Interviewer: What chemical problem does this site pose?

Designer: The target, a DUF2147 domain-containing protein from Legionellales, mixes arginines and lysines with nonpolar patches across its strands and loops. A nanobody must cover those patches while accommodating the charges. Every structure and binding outcome here is a prediction, with no affinity measurement behind it.

Interviewer: The target sequence is: MSQIIKLCWGVTIWCLAIGFASAASPLGNWTTIDDVTGKKRAVVRISQARDNTLNATIVRVYAQPGDINKCHKCSGRFKNKPIIGLPFGWGFKQTAANKWTGGRILDPKTGKIYHAQMTLKDNKLYVRGYIGISLIGRTQTWVR

The starting nanobody is: EVQLVESGGGLVQAGGSLRLSCVASGINIDDNHMAWYRQPPGNERDWVATIFYDTTMSADSVKGRFTVSRDNAKNTLYLQMNSLEPEDTATYYCWDWPSDIWGQGTLVTVSS

Predicted complex (target, then binder):
Amino acid sequence: MSQIIKLCWGVTIWCLAIGFASAASPLGNWTTIDDVTGKKRAVVRISQARDNTLNATIVRVYAQPGDINKCHKCSGRFKNKPIIGLPFGWGFKQTAANKWTGGRILDPKTGKIYHAQMTLKDNKLYVRGYIGISLIGRTQTWVR
Amino acid sequence: EVQLVESGGGLVQAGGSLRLSCVASGINIDDNHMAWYRQPPGNERDWVATIFYDTTMSADSVKGRFTVSRDNAKNTLYLQMNSLEPEDTATYYCWDWPSDIWGQGTLVTVSS
Repeated sequence: MSQIIKLCWGVTIWCLAIGFASAASPLGNWTTIDDVTGKKRAVVRISQARDNTLNATIVRVYAQPGDINKCHKCSGRFKNKPIIGLPFGWGFKQTAANKWTGGRILDPKTGKIYHAQMTLKDNKLYVRGYIGISLIGRTQTWVR
Repeated sequence: EVQLVESGGGLVQAGGSLRLSCVASGINIDDNHMAWYRQPPGNERDWVATIFYDTTMSADSVKGRFTVSRDNAKNTLYLQMNSLEPEDTATYYCWDWPSDIWGQGTLVTVSS
């Protein structure tokens, strides 16, 4: 009886010690990297709503030839809004210490809204987007 | 009915300051994603600054000079504009994302 209790107590202590690892915050400014060219694309501000979901707003764009400056293909409240200042991501709920899921991201170029999730690892934010039932979507890396 | 009314625009010399106000009615602006935009003469409407809960953010062109804030008791959004430059000349608009309502705008003219 006492040996089994001591063993469980020791395992619990180990798990609690691991749980005290400092979790980096996803809040603040992130530079997005184009996953094809490797070049900086935009600066995004991540902020937290009162319900603890994360939102994303475009605060800067690194201009490239052929860029649009308004969301011409967007619908609803996004239609024809300036891309800089656009709150293009919302609804990311924390589901693990370093993971936020259930979010949505608008692509301002196409007007399409993707299901999305974020994983914070090694001070990088991995943003995976998908449409419909497929999770074979692309992952973008946001850096700071 | 949701209404946003901007005020505080006017003529000011370069280097001067102005404080713009946006009084909301028909909504509680507490916690809302609200923003200031500006439209320079003959140009498109540009983003200036945003407030969302306690978080503020601003365009690079105004960073360090303009400060967005709100007063929940007065249901009012503010834009404090310091160190004004001729390039800041524009009509300034208040915008509320949840309602998608714009104010009528207030003109700021910065003379050199």

Numbering runs sequentially along each chain, not by an antibody scheme. What does the nanobody's His33Phe do?

Designer: His33, in CDR1, rests against the target's Pro87. The substitution is predicted to weaken binding greatly. No reliable pose emerges, perhaps because the spot needs histidine's smaller, polar ring.

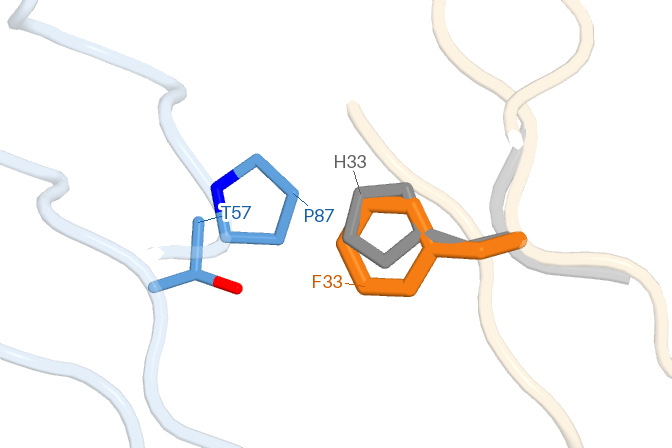
His33Phe overlaid on the earlier pose, with the old side chain gray, the new one orange and target Thr57 and Pro87 blue. Dashes in these pictures mark polar contacts in a single prediction; a bond that most other predictions lack is treated as absent in the text.

Interviewer: And Met57Ile with Trp97Phe?

Designer: CDR2's Met57 lies across the target's Arg45, Thr57 and Val59. CDR3's Trp97 contacts target Arg77, Phe78 and Pro87, and its backbone hydrogen-bonds to Arg77. The modelled interaction gets weaker. Ile57 misses Thr57, Phe97 lacks the hydrogen bond, and the nanobody's Asp60 loses its salt bridge to target Arg60. Either substitution could be responsible.

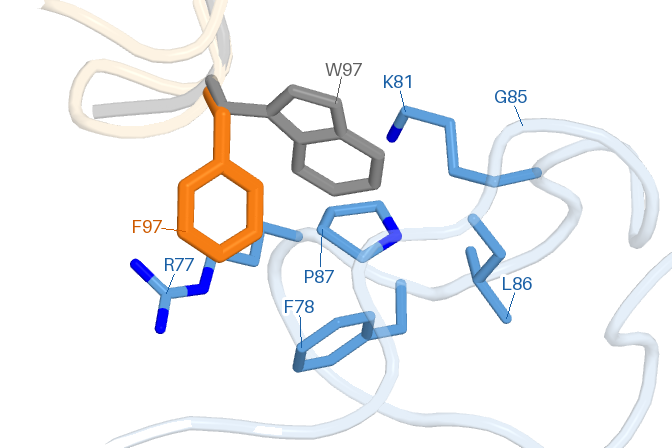
Trp97Phe among target Arg77, Phe78 and Pro87.

Interviewer: What about Thr55Val with Asp100Tyr?

Designer: Thr55, in CDR2, touches the target's Ser47, while CDR3's Asp100 meets target Arg77 and salt-bridges to Lys81. Predicted binding weakens sharply. The pose is uncertain, so I can only suspect the loss of a hydroxyl or a negative charge.

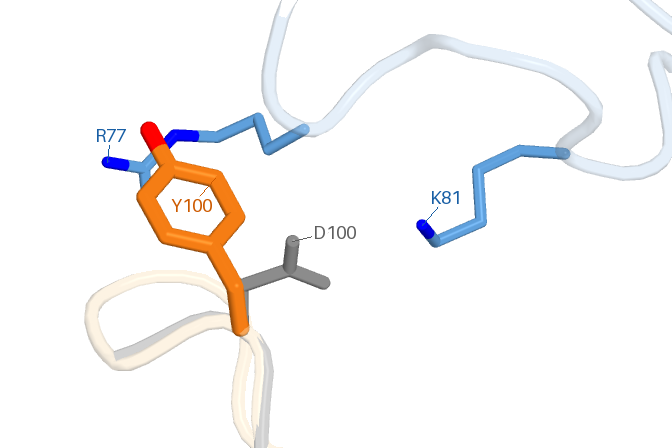
Asp100Tyr overlaid on the earlier pose near target Arg77 and Lys81.

Interviewer: Phe52Tyr with Asp100Ser?

Designer: CDR2's Phe52 covers the target's Ser47, Ala49 and Asn55, and Asp100 again gives up its charge. The modelled interaction gets much weaker, with no dependable pose. Losing that acid is a shared suspect with the previous round, but isn't isolated.

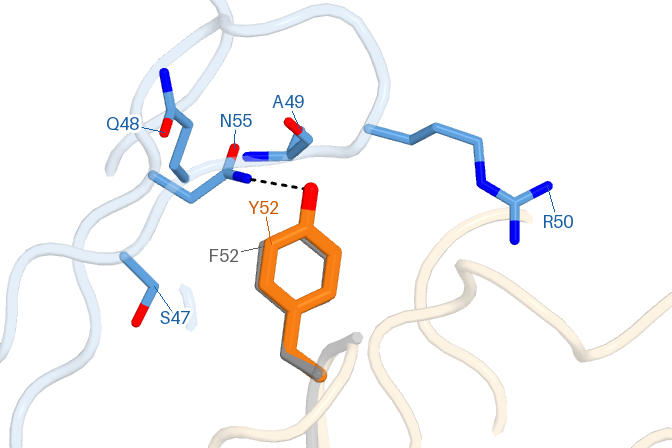
Phe52Tyr beside target Ser47, Ala49 and Asn55.

Interviewer: What happens with Thr55Asp?

Designer: Thr55's only steady contact is the target's Ser47. This is predicted to strengthen binding greatly, giving the best design so far. Asp55 hydrogen-bonds to Ser47 and salt-bridges to target Arg45. A short carboxylate serving both neighbours apparently outweighs the nanobody's Tyr53 losing its Ala49 contact and its hydrogen bond to the target's Arg50 backbone.

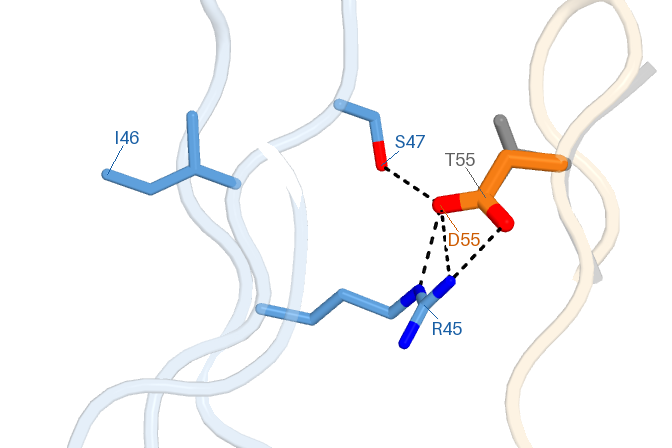
Thr55Asp beside target Arg45 and Ser47.

Interviewer: On that design, Tyr53Lys with Met57Ser?

Designer: CDR2's Tyr53 leans on the target's Arg50, and Met57 spans its Arg45, Thr57 and Val59. The pair is predicted to weaken binding. Both new residues merely graze the target. Serine is probably too short, and lysine brings positive charge near an arginine.

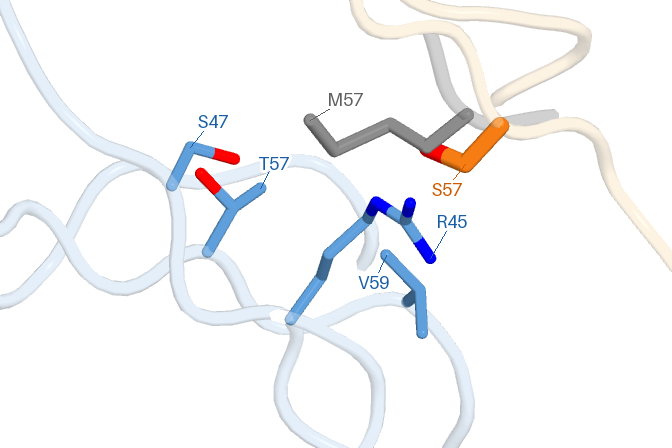
Met57Ser near target Arg45, Thr57 and Val59.

Interviewer: How about Thr56Asp?

Designer: Thr56, in CDR2, only brushes the target's Arg45. The modelled interaction stays about the same, so threonine remains. Asp56 is just as remote, which suggests an acid needs proper placement to help.

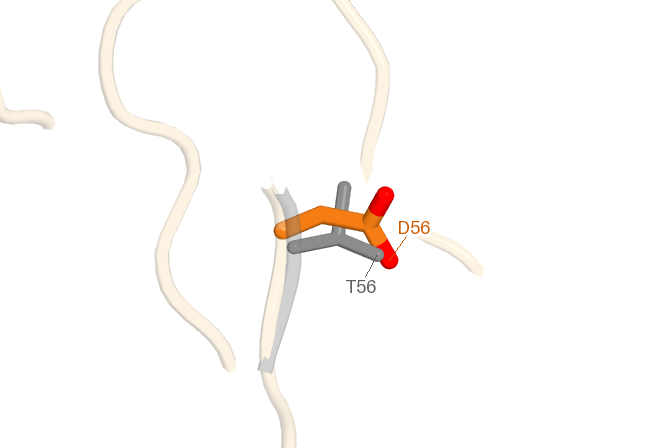
Thr56Asp, with no target residue close enough to draw.

Interviewer: Phe52Trp with Ser99Asp?

Designer: Phe52 sits over the target's Ser47, Ala49 and Asn55, and CDR3's Ser99 skims its Arg77. The modelled interaction gets weaker. Trp52 keeps only Asn55, and Asp99 gains no salt bridge. The larger ring may fit poorly, though the pairing leaves that open.

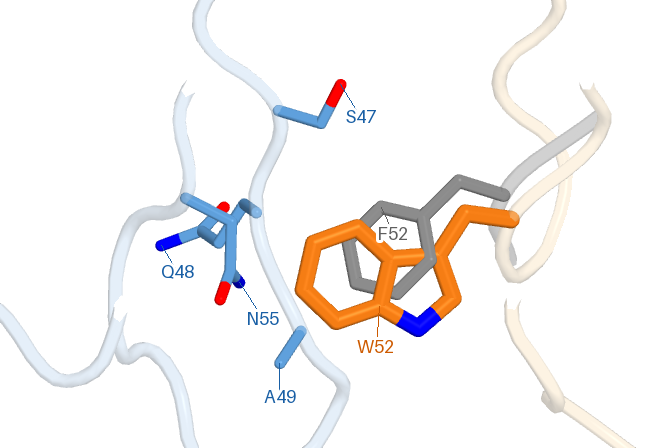
Phe52Trp near target Ser47, Ala49 and Asn55.

Interviewer: Asp55Thr with Trp97Phe?

Designer: Asp55 bonds to the target's Arg45 and Ser47, and Trp97 lies against its Arg77, Phe78 and Pro87. Predicted binding weakens greatly. Phe97 keeps its contacts, but Thr55 forms neither the salt bridge nor the hydrogen bond. Given the earlier gain from Asp55 alone, its removal is the likelier cause.

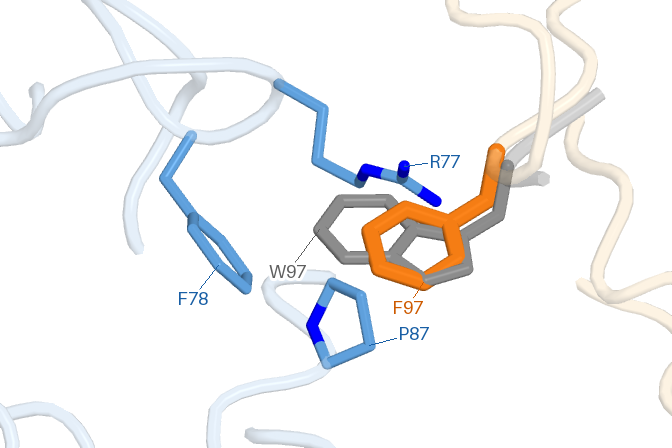
Trp97Phe against target Arg77, Phe78 and Pro87.

Interviewer: And Phe52Ile with Asp54Asn?

Designer: Phe52 covers the target's Ser47, Ala49 and Asn55, while CDR2's Asp54 has no lasting contact. The modelled interaction gets stronger, and both substitutions enter the best design so far. Ile52 keeps the same partners and Asn54 stays free. Trp97 now reaches target Trp90, although Asp100's salt bridge and Pro98's backbone hydrogen bond to target Arg77 disappear. The nanobody may settle slightly differently, but neither substitution can take sole credit.

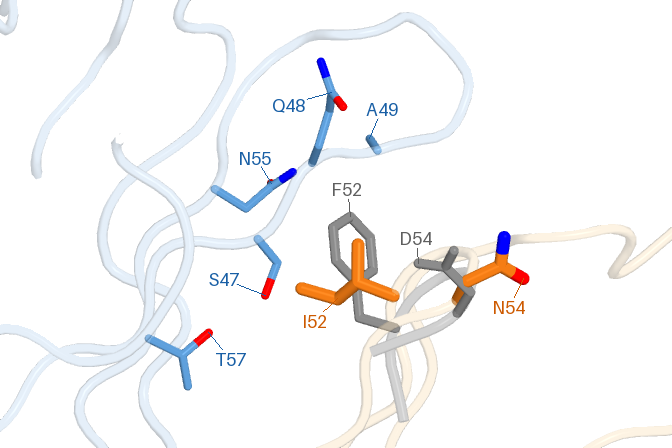
Phe52Ile and Asp54Asn near target Ser47, Ala49 and Asn55.

Interviewer: From there, Tyr53Leu?

Designer: Tyr53 now touches the target's Ala49 and Arg50. Predicted binding is essentially unchanged, so tyrosine stays. Leu53 makes only glancing contact and the nanobody's Asp31 loses its salt bridge to Arg50, but CDR1's Asp30 backbone and Asn32 hydrogen-bond to that arginine, possibly compensating.

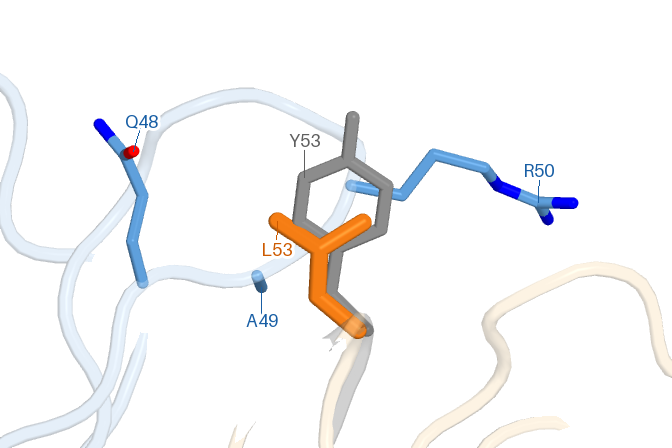
Tyr53Leu beside target Gln48, Ala49 and Arg50.

Interviewer: What about Asp31Ser?

Designer: Asp31, in CDR1, forms that salt bridge with the target's Arg50. The modelled interaction holds level, and the substitution isn't kept. Ser31 hydrogen-bonds to Arg50 instead, so the charge pair seems dispensable.

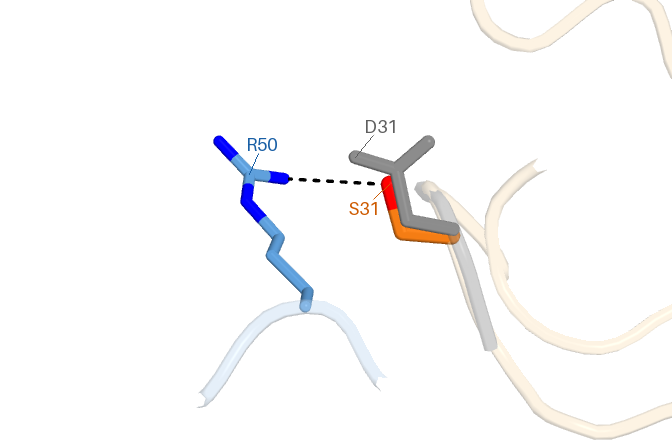
Asp31Ser beside target Arg50.

Interviewer: And Asp30Ala with Asp31Lys?

Designer: Asp30 grazes the target's Arg50, and Asp31 pairs with it. Again predicted binding hardly moves, and both aspartates stay. Ala30 remains marginal, while Lys31 touches Arg50 despite their like charges. Water and flexible side chains may soften electrostatic effects at this loop.

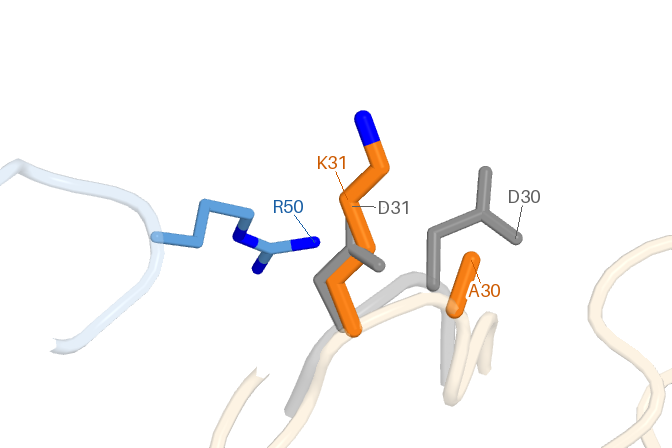
Asp30Ala and Asp31Lys near target Arg50.

Interviewer: His33Ile with Met57Glu?

Designer: His33 meets the target's Pro87, and Met57 its Arg45, Thr57 and Val59. This is predicted to weaken binding severely. No trustworthy pose remains to explain it. His33 already looks sensitive, and a carboxylate against Val59 could also be costly.

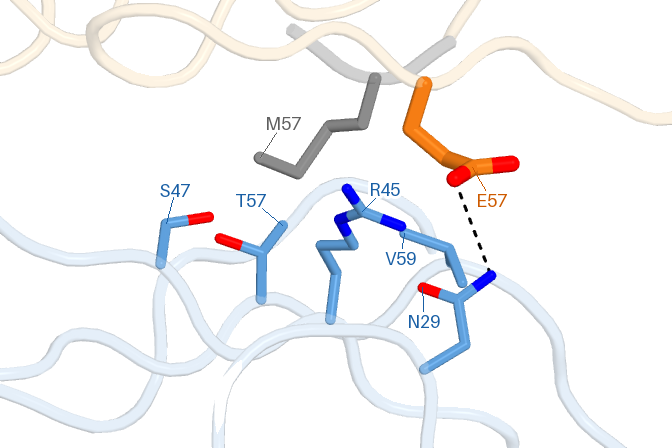
Met57Glu near target Arg45, Thr57 and Val59.

Interviewer: Tyr53Asp with Asp55Met?

Designer: Tyr53 contacts the target's Ala49 and Arg50, and Asp55 bonds to its Arg45 and Ser47. The modelled interaction gets far weaker. Asp53 finds no steady partner, Met55 touches Arg45 without a salt bridge, and Asp31 loses Arg50. An acid at 53 apparently cannot stand in for one at 55.

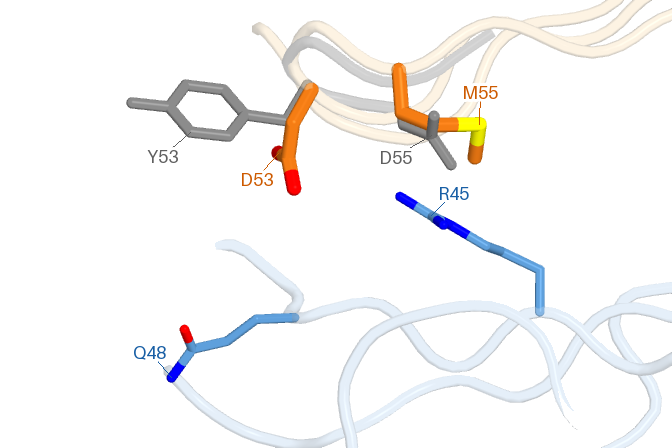
Asp55Met and Tyr53Asp near target Arg45 and Gln48, with the old nanobody overlaid on the new pose.

Interviewer: Met57Tyr with Asp100Glu?

Designer: Met57 covers the target's strand surface around Val59, and Asp100 now touches only its Arg77. Predicted binding weakens drastically, and no pose is convincing. Glutamate preserves the charge, so its extra length or tyrosine's bulk may be at fault.

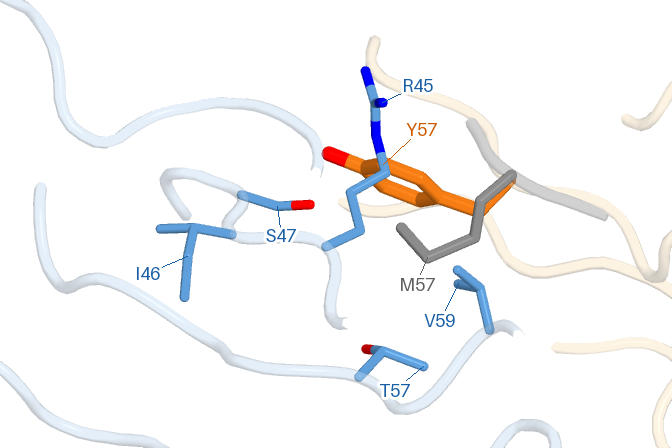
Met57Tyr overlaid on the earlier pose near target Arg45, Thr57 and Val59.

Interviewer: Ile52Phe with Tyr53Leu?

Designer: Ile52 contacts the target's Ser47, Ala49 and Asn55, and Tyr53 its Ala49 and Arg50. The modelled interaction gets weaker. The new residues keep those partners, and the Pro98 and Asp100 bonds return, but Trp97 loses target Trp90. Since Tyr53Leu alone is neutral, I infer that isoleucine suits position 52 better, perhaps by letting Trp97 reach further.

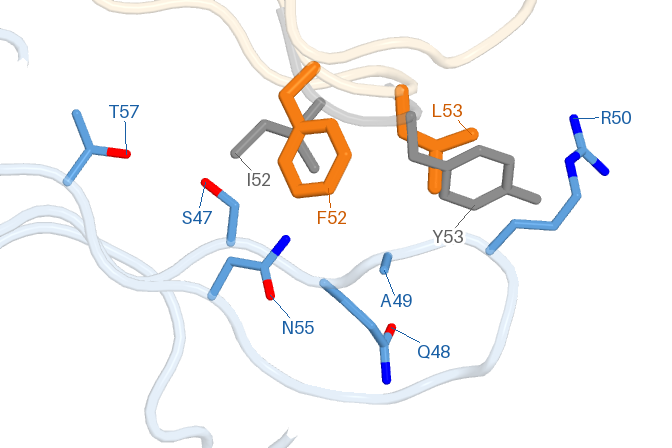
Ile52Phe and Tyr53Leu near target Ser47, Ala49, Arg50 and Asn55.

Interviewer: Asp55Tyr with Trp95Glu?

Designer: Asp55 bonds to the target's Arg45 and Ser47, and CDR3's Trp95 lies against its Lys81 and Pro87. The pair is predicted to weaken binding. Tyr55 touches target Leu27, Ser47 and Gln48 but loses Arg45, while Glu95 salt-bridges to Lys81. Ile52 and Trp97 shed contacts too, so the new charge pair apparently cannot cover the losses.

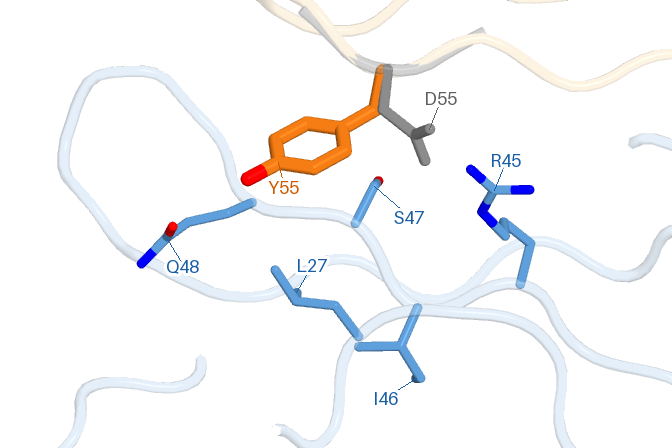
Asp55Tyr among target Leu27, Arg45, Ser47 and Gln48.

Interviewer: Which design comes out best?

Designer: The one carrying Phe52Ile, Asp54Asn and Thr55Asp, with a confidently modelled interface and much stronger predicted binding than the start. Its sequence is: EVQLVESGGGLVQAGGSLRLSCVASGINIDDNHMAWYRQPPGNERDWVATIIYNDTMSADSVKGRFTVSRDNAKNTLYLQMNSLEPEDTATYYCWDWPSDIWGQGTLVTVSS

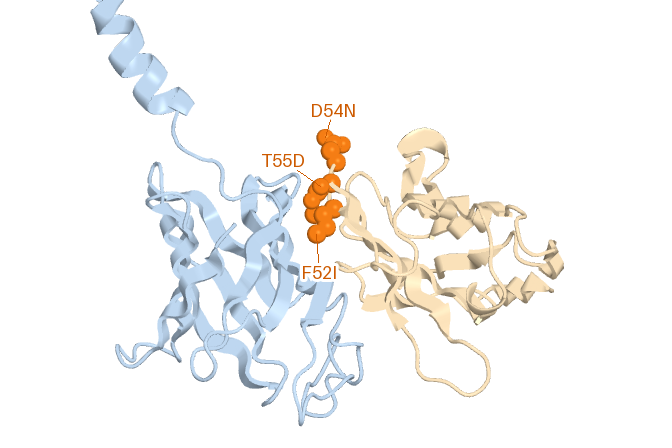
The final complex, with the target pale blue, the nanobody pale orange and its changed side chains as orange spheres.

Interviewer: So what does this target want from a binder?

Designer: Most clearly, the predictions favor aspartate at nanobody position 55, bonding to target Arg45 and Ser47. They favor keeping His33 against Pro87 and, less directly, a branched aliphatic side chain at 52 rather than a ring. Flexible Met57 over Val59, Trp95 and Trp97 around Pro87, and Asp100 by Arg77 look worth retaining, though they change only in paired substitutions. The framework's Tyr37, Trp47 and Trp102 add contacts, but go untested.

Nanobody positions 30, 31 and 56 appear tolerant, and 53 accepts leucine. The predictions argue against removing the acid at 55 or assuming that every nearby arginine rewards another one: charge seems to pay where its placement fits.